# Tuning a minibinder against an actinomycete polyketide cyclase family protein

The target is an Actinomycetes protein, or possibly one domain of it, from the polyketide cyclase / dehydrase and lipid transport family. Its site combines strands, loops and a helix, with nonpolar side chains lying among polar and positively charged ones.

Target sequence: MKTVEFSTTTILSAAPEEVVEHLSDPANHVGLSPLVVAVRDIRRTPDEVRFTAVERFRFGPLRRDNVIEASMRLGARTVSGDVVSPGGVRLDYEFRIEAVAEGTRLVDHYRLSAPFGVLRFAVGQAKKVQVARGRELARRFSSTR

Starting binder, 63 residues: SAEAERQLLDFVLKEFGDGPITDEAMRETRELLRREVAMHDREDAGEPVDESVLDEVEIIFGN

Computed backbone of the complex, before any changes:
């Protein structure tokens, strides 16, 4: 197993508290974490939200749904968690939310662990997920639409 | 390498597959996997990403 870390950064025209609130709600992750197609059974405490998620994986003609029990740990300016994929990739994620003049700077951070032979491919897939999430968040927070 | 490609194919079938697949789906999957690896090799060689993207991607390896 090898571990790598990487991030994407997105500037959003929303206030930091709006971005934190958005990311801390599992329902908002449908179509945002682009694998997540459904969530249910949301249970919330002040510093954690637990839920059932349905992930849909696609690669060319391959498609599968994966039902997981998930949790997000909630900080004042962070939302974080961990998942293990069906193929055994471990992913620790952390959204870091910072106030900037334009609104919010969102850092979408991954720490990814995978077997050596699949690491490069897994990183490539994970980066596609991060890019898609940033684009969708920018779309969602576009106030002129 | 052929061994690395087999390891990746096995992973891809576990990660994205939902049981048995047709021979045609297997062929398409192998071809897409080869294209993906070739794209990664181009990125490692410093070739620019061809997509128009507003976001920046940063890679942090170990430090």
């Amino acid at each position: 197993m090898k571990t790598v870390e990487f991030s994407t950064t997105t500037i959003l025209s929303a206030a930091p508290e709006e971005v934190v609130e958005h990311l801390s709600d599992p329902a908002n992750h449908v179509g945002l974490s682009p694998l997540v197609v459904a969530v249910r059974d949301i249970r919330r405490t002040p510093d954690e939200v637990r839920f059932t998620a349905v992930e849909r994986f696609r690669f060319g003609p391959l498609r599968r749904d994966n039902v997981i029990e998930a949790s997000m740990r909630l900080g004042a300016r962070t939302v974080s968690g961990d998942v293990v994929s069906p193929g055994g990739v471990r992913l620790d994620y952390e959204f870091r939310i910072e106030a900037v003049a334009e609104g919010t700077r969102l850092v979408d951070h991954y720490r990814l662990s995978a077997p050596f032979g699949v690491l490069r491919f897994a990183v490539g897939q994970a980066k596609k997920v991060q890019v898609a999430r940033g684009r969708e968040l920018a779309r969602r927070f576009s106030s002129t639409r | 390498s052929a061994e690395a490609e087999r390891q990746l194919l096995d992973f891809v079938l576990k990660e994205f597959g939902d049981g048995p697949i047709t021979d045609e789906a297997m062929r398409e999957t192998r071809e897409l996997l080869r294209r993906e690896v070739a794209m990664h090799d181009r990125e490692d060689a410093g070739e620019p990403v061809d997509e128009s993207v507003l976001d920046e991607v940063e890679i942090i390896f170990g430090n």

All structures and effects here come from comparing computed models, not from measurements. Each mutant makes one change to the baseline, the best binder so far, and is judged against it.

## E15M

Is predicted binding increased, decreased or unchanged by E15M?

Prediction: Decreased. In the binder's first helix, E15 rests against target F57 and hydrogen-bonds to target S85 and the G87 backbone. Methionine touches F57 and S85 but makes neither bond, and the pose shifts. This spot seems to need a hydrogen-bond acceptor, and E15 stays.

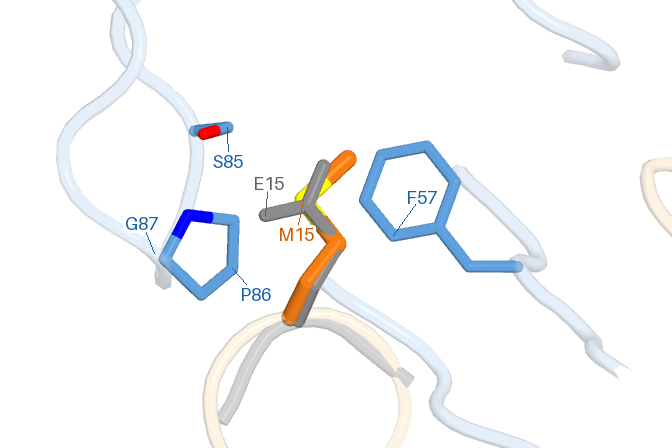
E15M, with the old side chain gray, the new one orange, and target F57, S85, P86 and G87 blue. Here and below, any dashes link polar atoms that lie close in one sampled model; the description keeps to bonds found in a majority of the models.

## L33V

Would L33V be a step backward for this binder?

Prediction: No, a step forward. In the binder's second helix, leucine touches target F59 and F121, while the shorter valine reaches only F59. Binder Q7 gains contact with target G117, but other interactions disappear, including the salt bridge from binder E36 to target K128. The contacts do not readily explain the gain. L33V joins the baseline.

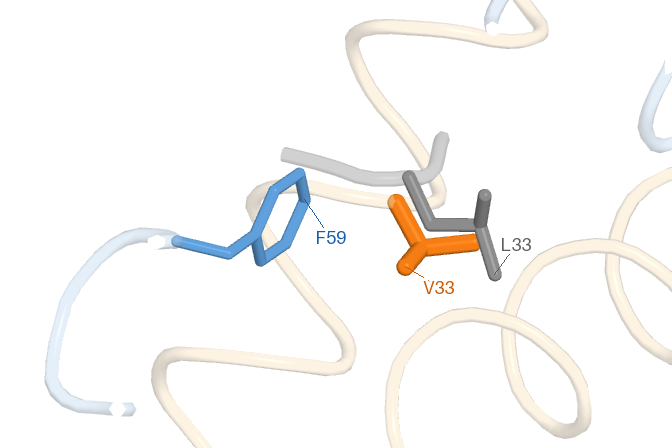
L33V beside target F59, with the old binder laid onto the new pose.

## K14A

In what direction, if any, would K14A move predicted binding?

Prediction: No direction; it stays about where it was. This first-helix position hydrogen-bonds to target R64 through its backbone, and alanine keeps that bond despite a shifted pose. The lysine side chain appears to add little, but the change is not kept.

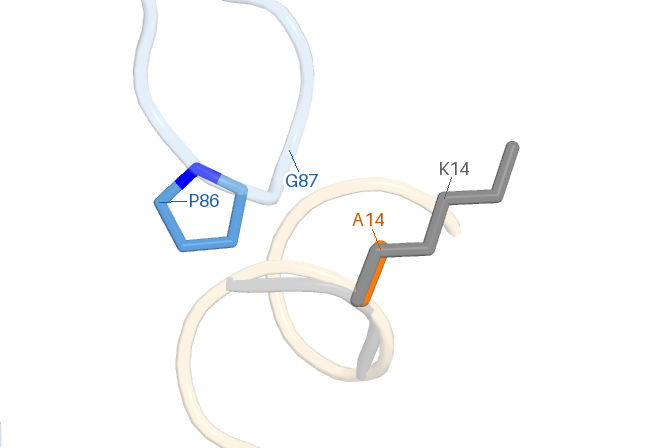
K14A near target P86 and G87.

## F61I

True or false: F61I would boost the binder's predicted affinity.

Prediction: False; modelled affinity stays level. In the baseline, F61 in the binder's tail lies against target R135. Isoleucine finds no lasting partner, which suggests that the ring's contact is worth little in this pose. F61 stays.

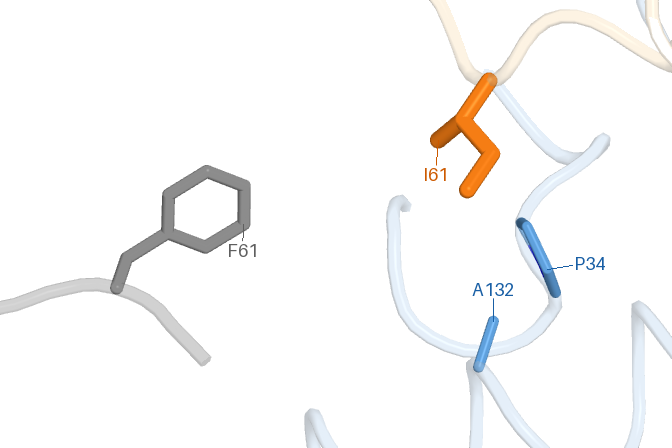
F61I with target P34 and A132, the old binder overlaid on the new pose.

## L32V

How would L32V change the modelled interaction with the target?

Prediction: It likely wouldn't change it. From the second helix, both side chains reach target F59, so the smaller one seems sufficient. The pose shifts, and binder F16 trades target R58 and F59 for R64 with no net benefit. The baseline keeps L32.

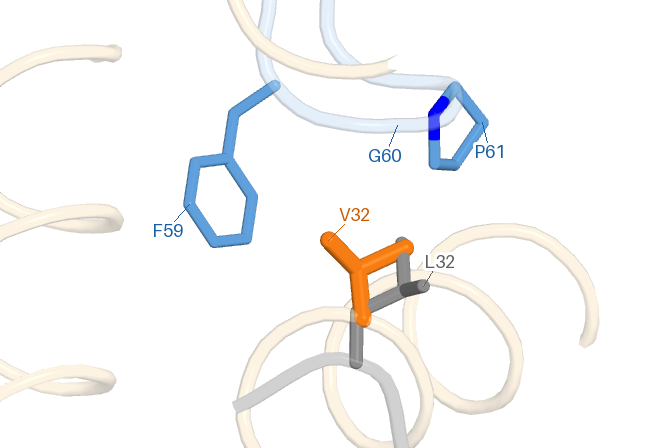
L32V beside target F59, G60 and P61.

## E56K

What happens to predicted affinity with E56K?

Prediction: It holds steady. E56, in the binder's third helix, has no stable target contact, and lysine only grazes target S7. Reversing a charge probably matters little where there is so little contact. The change is set aside.

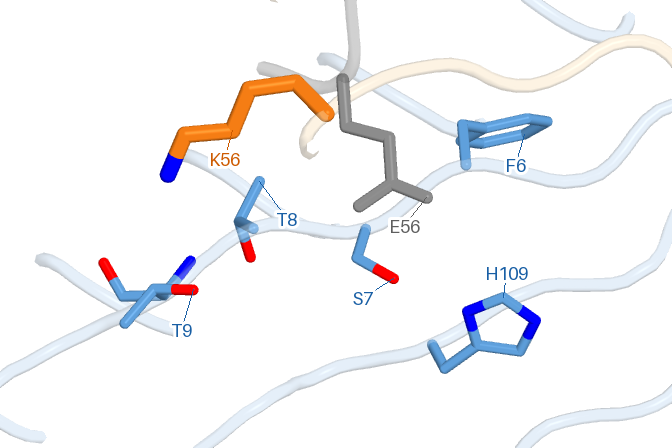
E56K near target F6, S7, T8, T9 and H109.

## F16D

Does F16D leave predicted binding increased, decreased or unchanged?

Prediction: Greatly decreased. At the end of the binder's first helix, F16 nestles among target F57, R58, F59, L62 and F121. Aspartate gives these up for a backbone hydrogen bond with target D65. The pose moves, and binder E15 loses its bond to target S85. A short, charged group seems poorly suited to this largely nonpolar patch, and F16 stays.

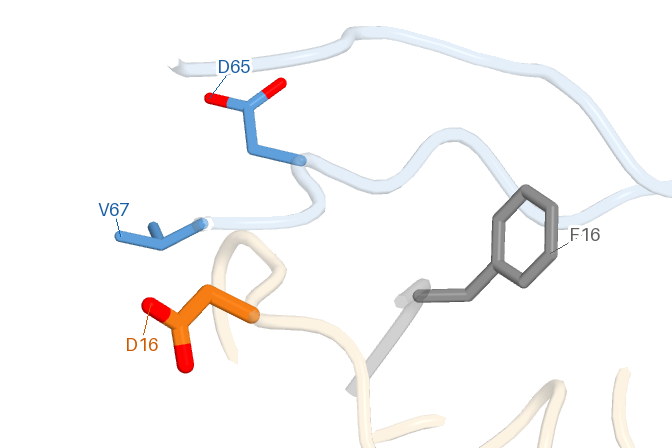
F16D with target D65 and V67, the old binder overlaid on the new pose.

## F61E

Would F61E set this binder back?

Prediction: Yes, modelled binding worsens. The tail position loses its contact with target R135, and the pose shifts. Isoleucine loses the same contact harmlessly, so the cost more likely comes from putting a charge in place of a nonpolar group. The change is dropped.

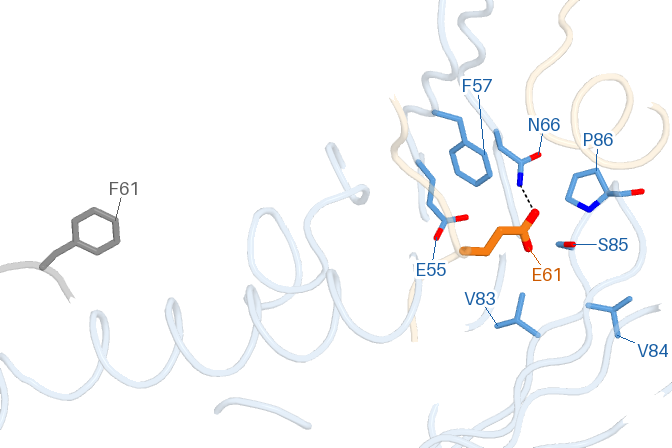
F61E with target E55, F57, N66 and V83 through P86, the old binder overlaid on the new pose.

## L8A

Which way, if any, would L8A move predicted binding?

Prediction: Downward. L8, in the binder's first helix, leans on target F121, which alanine seems too short to reach. As the pose shifts, binder F16 also loses F121, and binder Q7 parts from target G117. The leucine may help seat the whole helix, and it is retained.

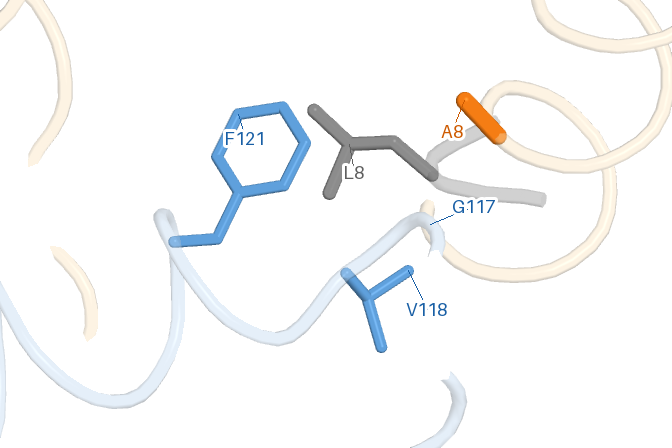
L8A near target G117, V118 and F121.

## E43K

True or false: E43K would raise predicted affinity.

Prediction: True, computed affinity goes up. E43, in the binder's second helix, forms a salt bridge with target R120, whereas lysine has no steady partner. In the shifted pose, binder D41 pairs with R120 and binder E58 meets target R58. The benefit may come from this rearrangement. E43K is carried forward alongside L33V.

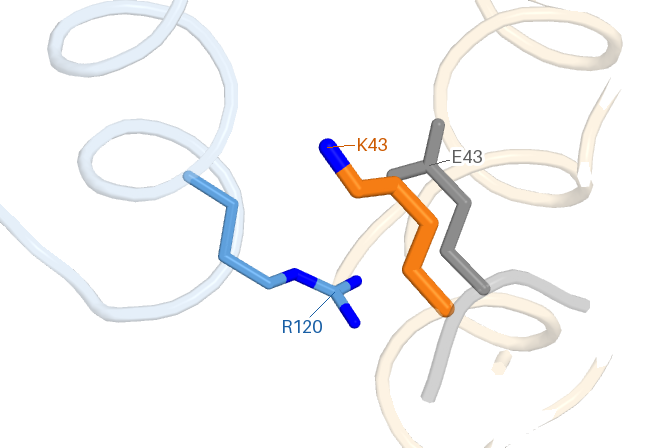
E43K beside target R120.

## F11R

How would F11R alter the modelled interaction?

Prediction: It would weaken it severely. F11, in the binder's first helix, sits against target G87, V89, V118 and F121. With arginine, no reliable binding arrangement emerges, so its contacts cannot be described. Burying a charge on this nonpolar surface is probably costly. F11 remains.

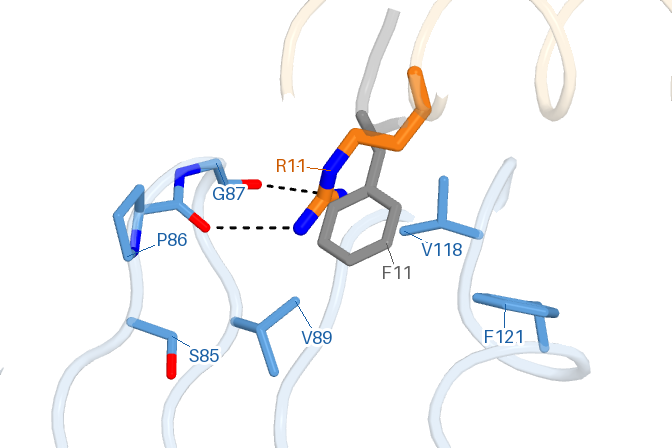
F11R with target S85, P86, G87, V89, V118 and F121.

## V37E

How does predicted affinity respond to V37E?

Prediction: It falls. V37, in the binder's second helix, only brushes target R120, while glutamate makes a salt bridge with it. Binder E58 meanwhile loses its packing against target R58. Since R120 already has an acidic partner, another may not repay the cost of shedding water. V37 stays.

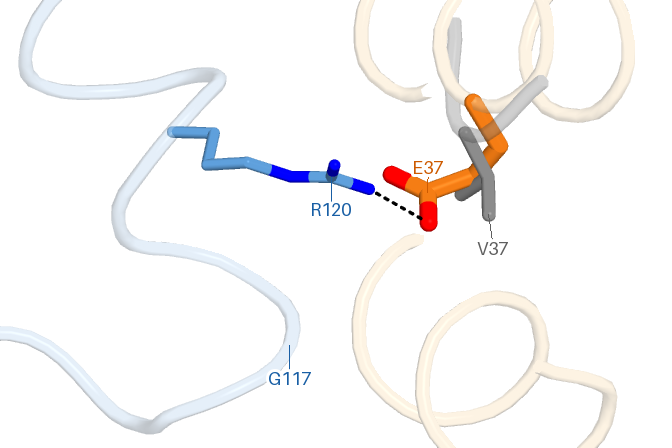
V37E near target G117 and R120.

## F16E

Is predicted binding increased, decreased or unchanged with F16E?

Prediction: Decreased. Like aspartate, glutamate exchanges the ring's contacts around target F57, F59 and L62 for a backbone bond with target D65. Again the pose moves and binder E15 loses its bond to target S85. A longer acid apparently cannot replace nonpolar packing either, and F16 is kept.

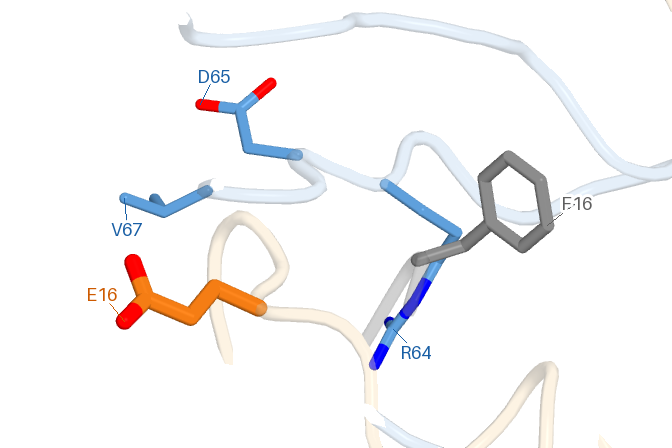
F16E with target R64, D65 and V67, the old binder overlaid on the new pose.

## E36I

Would E36I be a step backward?

Prediction: No, modelled binding improves. E36, in the binder's second helix, touches target F121 and no longer has its original polar bonds. Isoleucine contacts both target F59 and F121, and a nonpolar side chain plausibly suits these rings better. Binder F16 also gains contact with target R63 and R64. The baseline becomes L33V + E43K + E36I.

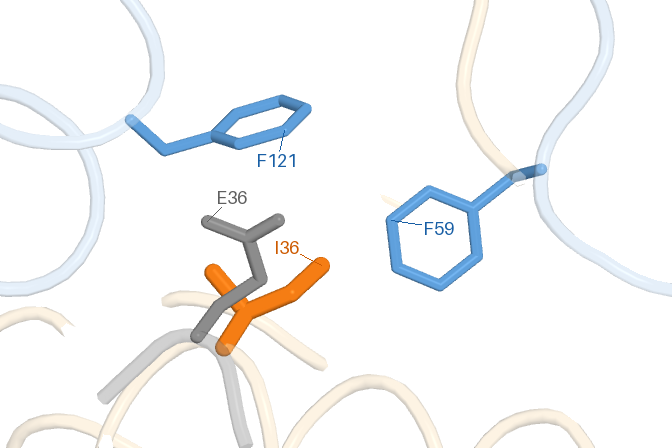
E36I beside target F59 and F121.

## G19V

In what direction, if any, would G19V shift predicted binding?

Prediction: None; it stays put. G19, in the loop after the binder's first helix, has no regular target contact. Valine reaches target R64, but touching a flexible, charged side chain may be worth little. The change is not adopted.

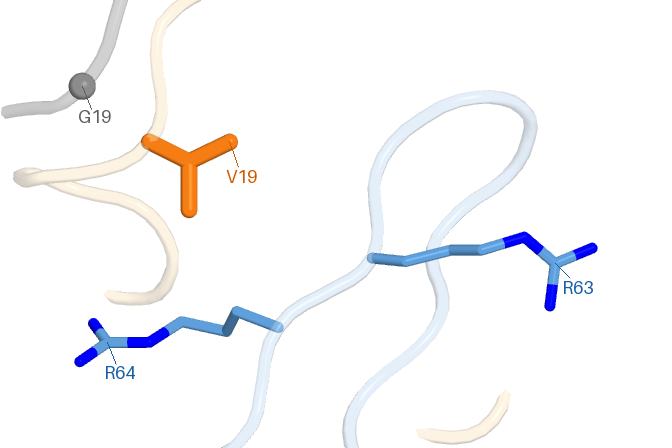
G19V near target R63 and R64.

## G62I

True or false: G62I would improve predicted affinity.

Prediction: False; computed affinity stays level. G62, in the binder's tail, skims target V83 and L91. With isoleucine, its backbone hydrogen-bonds to target E55, while binder I60 swaps target L35 and E55 for A122 and Q125. Gains and losses seem to cancel, and G62 remains.

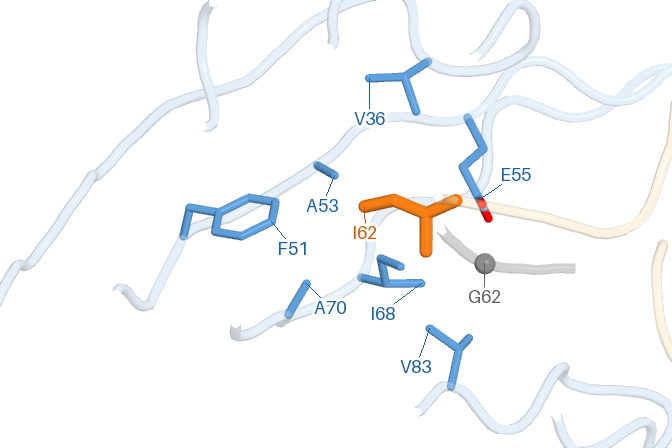
G62I among target V36, F51, A53, E55, I68, A70 and V83.

## F16M

What would F16M do to the modelled interaction?

Prediction: It would likely leave it as strong as before. Methionine keeps the ring's contacts with target F57, R58, F59, L62, R63 and R64. Set beside the two acidic mutants, this suggests that the position needs nonpolar bulk but not necessarily a ring. The baseline retains F16.

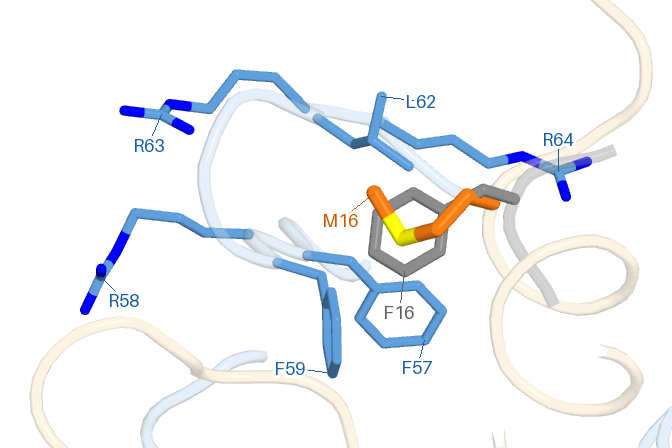
F16M among target F57, R58, F59, L62, R63 and R64.

## I60G

What change in predicted affinity results from I60G?

Prediction: It rises. I60, in the binder's tail, contacts target S33, L35, E55, F57 and V129, whereas glycine only grazes L35, E55 and F57. However, binder N63 leaves target H29 and hydrogen-bonds to target Y110 and R133. Glycine's small size and flexibility may let the tail settle better. The change is kept.

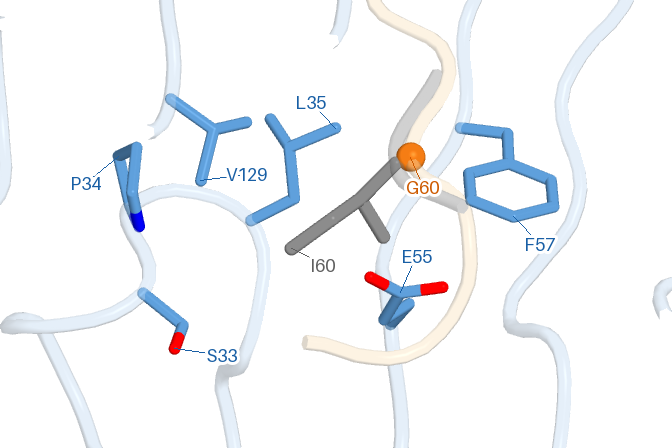
I60G with target S33, P34, L35, E55, F57 and V129.

## L33V + E36I + E43K + I60G

Which design comes out best overall?

Prediction: L33V + E36I + E43K + I60G, which has a confidently modelled interface and is expected to bind far better than the start.

Final sequence: SAEAERQLLDFVLKEFGDGPITDEAMRETRELVRRIVAMHDRKDAGEPVDESVLDEVEIGFGN

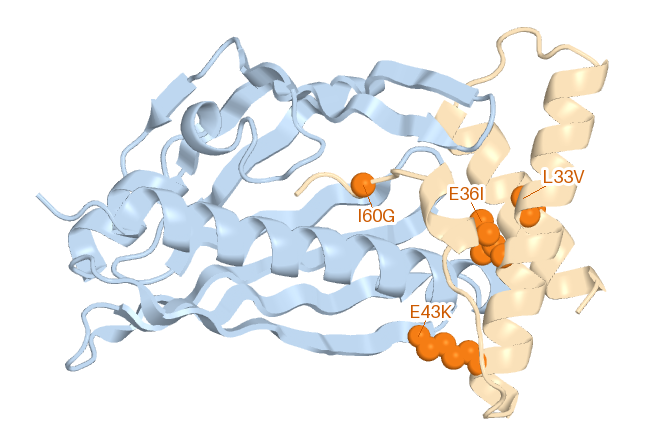
The final complex, with the target pale blue, the binder pale orange, and side chains that differ from the start as orange spheres.

## What does this target want from a binder?

The predictions favor nonpolar coverage of target F57, F59 and F121. On the binder's first helix, that means leucine at 8, phenylalanine at 11, and phenylalanine or methionine at 16, with glutamate at 15 to hydrogen-bond to target S85 and G87.

On the second helix, they favor valine at 33 and isoleucine at 36, and accept leucine or valine at 32. Binder D41 and D44 pair with target R120, but glutamate at 37 or 43 fares worse than valine and lysine respectively, despite forming a salt bridge.

In the tail, the models prefer glycine to isoleucine at 60. With it, binder F61 lies against target V89, L91, A122 and Q125, and binder N63 bonds to target Y110 and R133.

The predictions argue against arginine at binder position 11, acids at 16, glutamate at 61, trimming 8 to alanine, and removing the hydrogen bonds at 15. They also favor judging a change by the whole interface, since a residue can lose contacts while the design improves.